Target, 2-dehydro-3-deoxyphosphogluconate aldolase from Bacillales: MPNVLNTLHQSKVIAIIRGIELTQAPPLFEALAAGGIQLAEVTLNTPNALQIIDHMREKYDGRMIIGAGTVLNASKAVEAIHAGAEFLISPNVDQGMIETALAHQVTPMPGAMTPTEIVQAMNYGAPIVKLFPCSSLGPSYLKELRGPLNELNILAVGGITKENAPSYLQAGASSVGIGGNLVALHEIQQGNYSAITTYAEQLMAAVHAVNFQTF

Starting binder, a nanobody: EVQLVESGGGVVQPGGSLRLSCAASGFSLSDLINYWYRQAAGIERELIASINIEGRTWYVDSVKGRFTISRDNSENTMYLQMNSLRAEDTGLYYCASMSIRKSRSRRAPLYWGQGTLVTVSS

The site is largely helical, with a charged patch around target Asp54, Arg57 and Glu58 and a less polar surface around Val78, Ile81, His82 and His104. Numbering runs sequentially along each chain, without an antibody scheme. All structures and binding effects here come from computation, not experiment. Each variant is made from, and compared with, the template: the best design so far.

## Variant 1

Problem: What does I33V in CDR1 do?

Solution: It is expected to help greatly, and the variant becomes the template. Valine lies against target Ala103 and His104 just as isoleucine does, while binder Trp58 gains a contact with target Gln95. The shorter side chain may let the surfaces settle closer together.

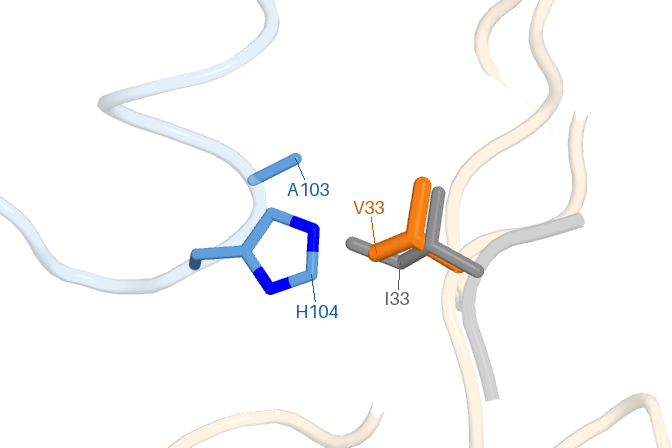
I33V beside target Ala103 and His104, with the old side chain gray, the new one orange and target residues blue. These views use one predicted model apiece and draw its polar contacts as dashes; the discussion ignores those that don't recur across predictions.

## Variant 2

Problem: How does I100L in CDR3 fare?

Solution: This mutation is expected to hurt, so Ile100 stays. Isoleucine touches target His104 and Gln105, but leucine reaches only His104, and binder Ser99 loses its backbone hydrogen bond to that histidine. Moving the side-chain branch perhaps shifts the loop.

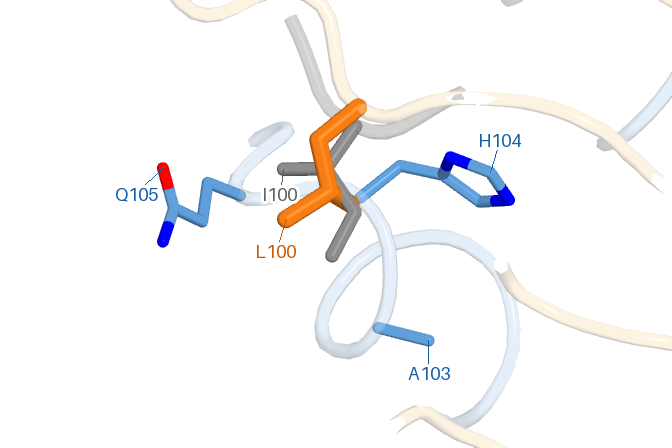
I100L with target Ala103, His104 and Gln105.

## Variant 3

Problem: What happens when CDR3 takes both M98I and R101I?

Solution: The pair is expected to hurt badly and is dropped. In the template, Met98 rests on target Val78, Ile81, His82 and His104. Binder Arg101, though near the like-charged target Arg57, touches Gly84 and hydrogen-bonds to the Ile81 backbone, which an isoleucine side chain cannot do. The variant cannot be placed reliably, and either mutation could be responsible.

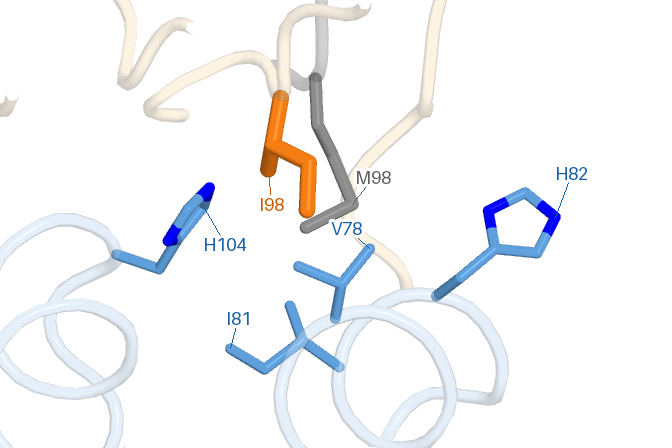
M98I with target Val78, Ile81, His82 and His104.

## Variant 4

Problem: What is the effect of L110V, late in CDR3?

Solution: It is expected to hurt severely, and the template stands. Leu110 lies against target Val78 and His82, whereas the valine variant has no dependable bound model. Valine may be too short to cover this surface.

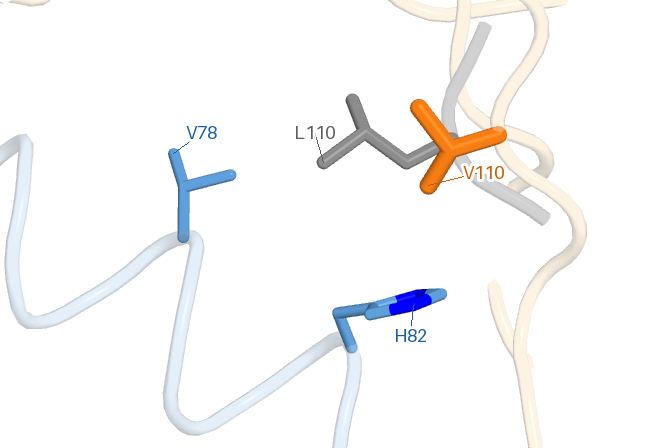
L110V with target Val78 and His82.

## Variant 5

Problem: How does A108T in CDR3 compare?

Solution: Little change is expected, so Ala108 remains. Threonine preserves the backbone hydrogen bond to target His82 and adds packing against Ile81. Binder Glu44 also no longer sits near the like-charged target Glu79. These apparent gains bring no clear benefit.

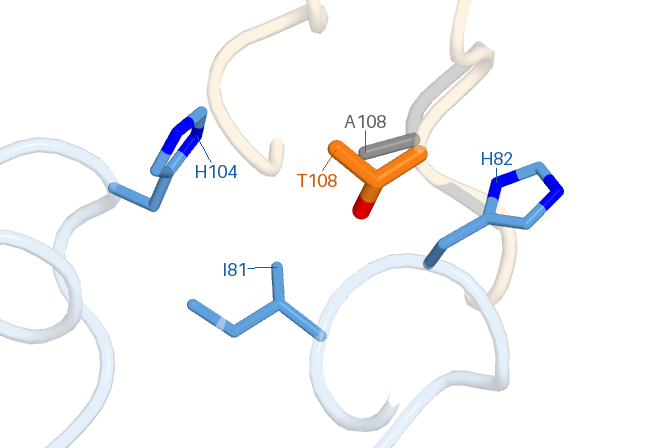
A108T with target Ile81, His82 and His104.

## Variant 6

Problem: What follows from Y35F in CDR1?

Solution: Removing the hydroxyl is expected to hurt greatly, and Tyr35 is kept. Tyrosine leans on target Val78 and hydrogen-bonds to His104. Phenylalanine offers the ring without that bond, and its variant finds no convincing placement, suggesting that the bond helps anchor the binder.

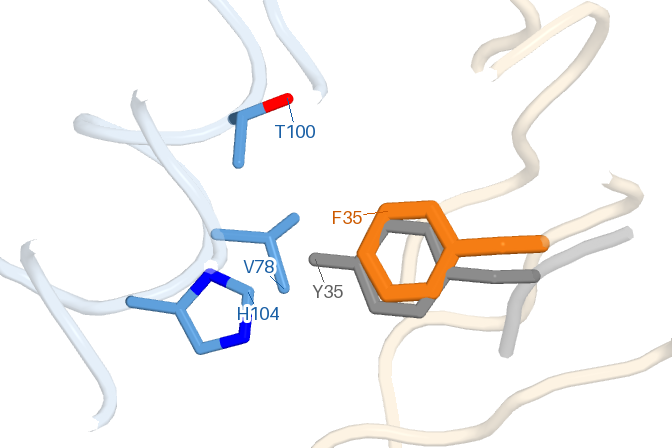
Y35F with target Val78, Thr100 and His104.

## Variant 7

Problem: What does the CDR3 charge reversal R106E do?

Solution: It is expected to help and joins the template. Arg106 forms a salt bridge with target Asp54, hydrogen-bonds to its backbone and lies against Arg57 and Glu58. Glu106 makes no lasting contact.

Its neighbours gain, however: binder Arg104 forms a salt bridge with target Glu86 and a backbone hydrogen bond to Arg57, and binder Arg107 pairs with target Glu58. Easing the crowding of positive charge may let the loop rearrange, outweighing even the hydrogen bonds lost from binder Arg101 and Ala108 to target Ile81 and His82, respectively.

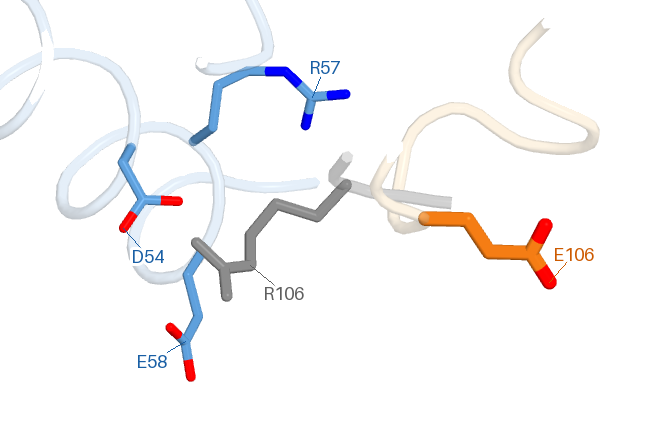
R106E with target Asp54, Arg57 and Glu58.

## Variant 8

Problem: How do M98L and R104Y, both in CDR3, fare together?

Solution: They are expected to hurt severely, and neither is kept. Leu98 misses methionine's contact with target Val78, which binder Leu110 now touches, and binder Ile100 leaves target His104 and Gln105. Tyr104 retains the backbone bond to target Arg57 and lies against Arg57, Asp61 and Glu86, but lacks arginine's Met1 contact and Glu86 salt bridge. Altered packing, lost charge pairing or both could explain the result.

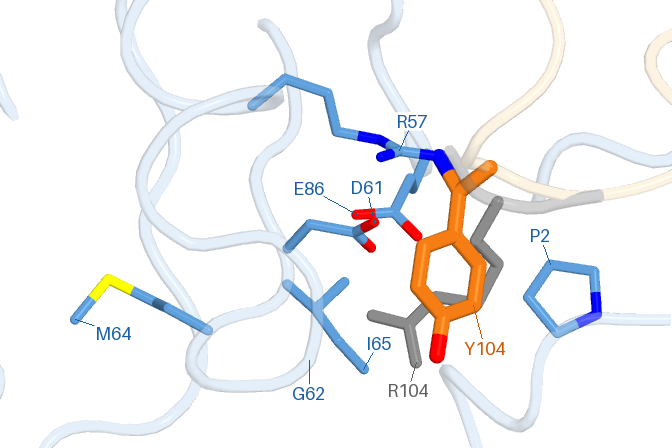
R104Y with target residues including Arg57, Asp61 and Glu86.

## Variant 9

Problem: What comes of L32R in CDR1?

Solution: The expected effect is about neutral, leaving the template as it is. Neither leucine nor arginine holds a steady contact with the target, which may explain the tolerance. Binder Arg56 in CDR2 gains packing against target Glu99, without evident benefit.

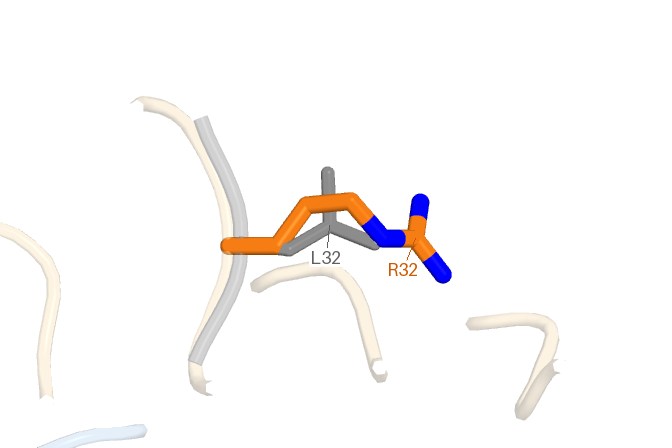
L32R, with no target residue near enough to draw.

## Variant 10

Problem: What if CDR3 carries M98N and R107N?

Solution: This combination is expected to hurt greatly and is set aside. Met98 covers the target surface around Ile81 and His82, while binder Arg107 forms salt bridges with target Asp54 and Glu58. Short, polar and uncharged, asparagine seems unsuited to either role. No reliable bound arrangement emerges, and the two effects cannot be separated.

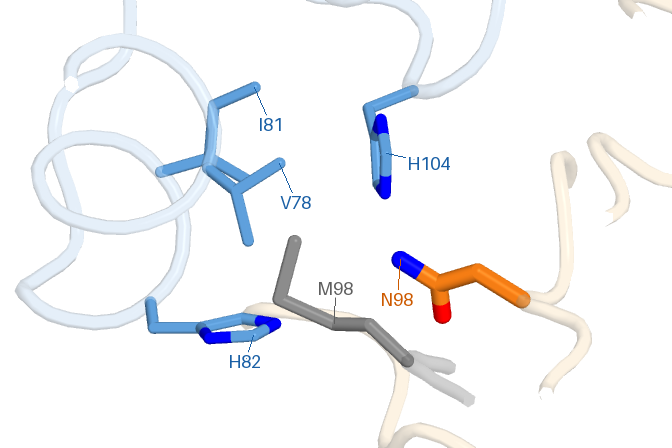
M98N with target Val78, Ile81, His82 and His104.

## Variant 11

Problem: How does L32R in CDR1 fare alongside P109T in CDR3?

Solution: Together they are expected to help, and both enter the template. Pro109 only grazes target His82, and neither Thr109 nor either residue at position 32 makes a stable contact. Binder Arg56 again meets target Glu99, as in the neutral L32R variant. That comparison points to P109T, at least with Arg32 present. Replacing proline may relax the loop, but the contacts do not explain the gain.

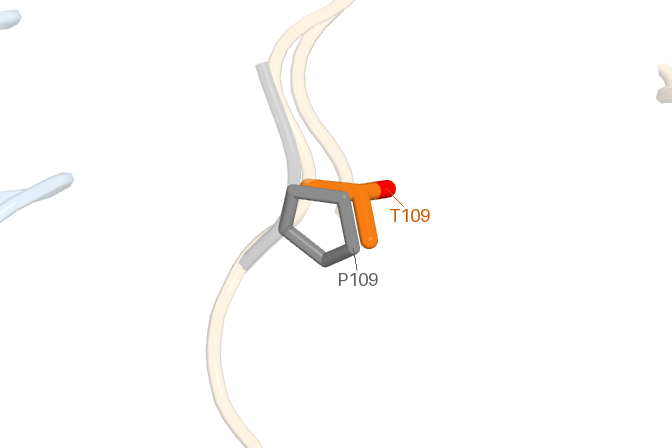
P109T, with no target residue near enough to draw.

## Variant 12

Problem: What does V33Q do in CDR1?

Solution: Glutamine is expected to hurt, so valine stays. Gln33 keeps valine's contact with target His104 but loses Ala103, and binder Arg56 no longer rests on target Glu99. A longer, polar side chain probably fits poorly against alanine's methyl group.

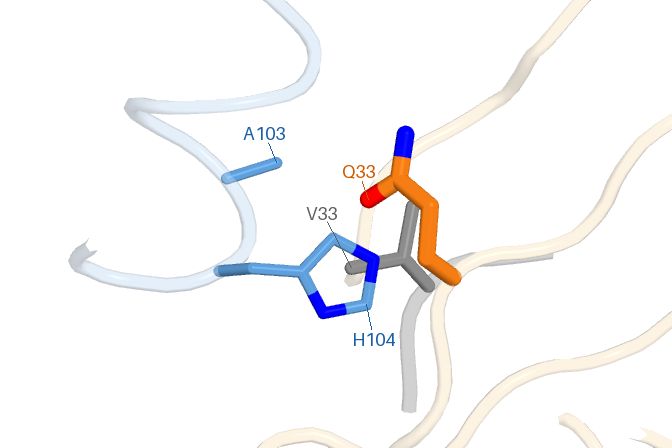
V33Q with target Ala103 and His104.

## Variant 13

Problem: How does V33L compare at the same position?

Solution: Leucine is expected to hurt badly and is not adopted. Like valine, it touches target Ala103 and His104, but binder Met98 loses target Val78 and binder Ile100 loses target Gln105. Since valine also outranks isoleucine and glutamine, extra bulk here may displace CDR3.

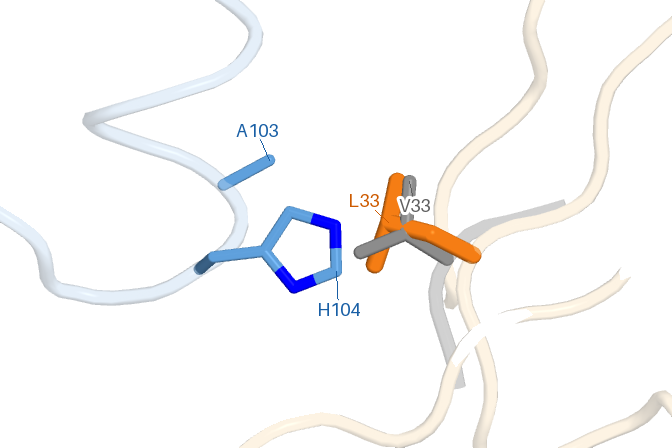
V33L with target Ala103 and His104.

## Variant 14

Problem: What results from S99I with R104N in CDR3?

Solution: These mutations are expected to hurt severely, and the template is unchanged. Ser99 makes a backbone hydrogen bond to target His104. Binder Arg104 forms salt bridges with target Asp61 and Glu86, plus hydrogen bonds with Arg57 and the Met64 backbone. The variant's placement is uncertain, so added bulk at 99 and lost charge at 104 both remain possible causes.

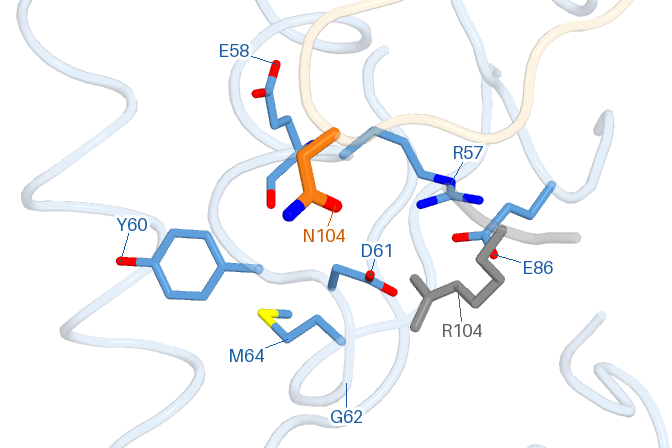
R104N, laid onto the template's pose, with target residues including Arg57, Asp61, Met64 and Glu86.

## Variant 15

Problem: What is the effect of A108L in CDR3?

Solution: It is expected to make little difference, and alanine is retained. Ala108 now only brushes target His82, whereas Leu108 makes a backbone hydrogen bond to it and touches Ile81. Binder framework residue Leu47 also gains a backbone bond to target Ser75. Losses may offset this: binder Arg56 and Ile100 stop packing against target Glu99 and Gln105, respectively, and binder Arg101 loses its bond to the target Ala85 backbone.

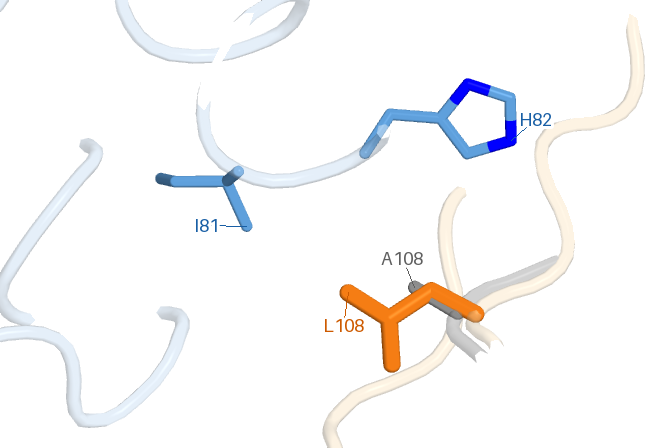
A108L with target Ile81 and His82.

## The best design

The best design is variant 11, which carries L32R, I33V, R106E and P109T. It is predicted to bind far better than the start, with a confidently modelled interface.

Final sequence: EVQLVESGGGVVQPGGSLRLSCAASGFSLSDRVNYWYRQAAGIERELIASINIEGRTWYVDSVKGRFTISRDNSENTMYLQMNSLRAEDTGLYYCASMSIRKSRSERATLYWGQGTLVTVSS

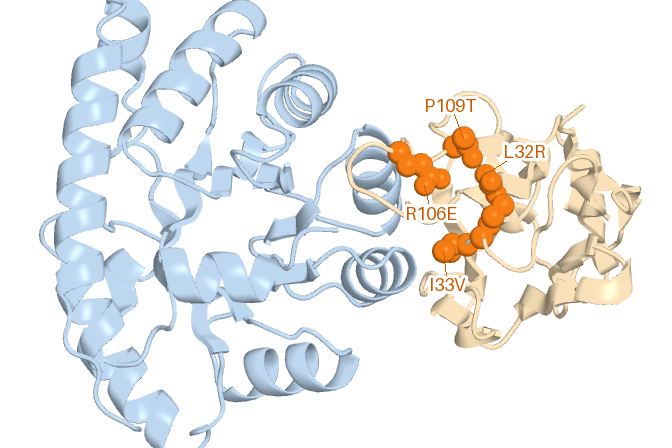
The whole final complex, with the target pale blue, the binder pale orange and side chains that differ from the start as orange spheres.

## What this target wants

The predictions favor closely fitted packing around target Val78, Ile81, His82 and His104. On the binder, that means compact valine at 33, tyrosine with its hydroxyl at 35, isoleucine at 100 and leucine at 110. Flexible Met98 spans this surface, and every variant replacing it fares far worse, though each carries a second mutation.

At the charged patch, the models favor binder Arg104 facing target Asp61 and Glu86, and binder Arg107 facing target Asp54 and Glu58, although neither arginine is tested alone. Glutamate is preferred to arginine at binder position 106, and threonine to proline at 109 when Arg32 is present. Positions 32 and 108 tolerate the substitutions tried.

The predictions argue against larger side chains at 33, phenylalanine at 35, shifted branching at 100 and a shorter side chain at 110. Even chemically conservative swaps are expected to hurt on this surface.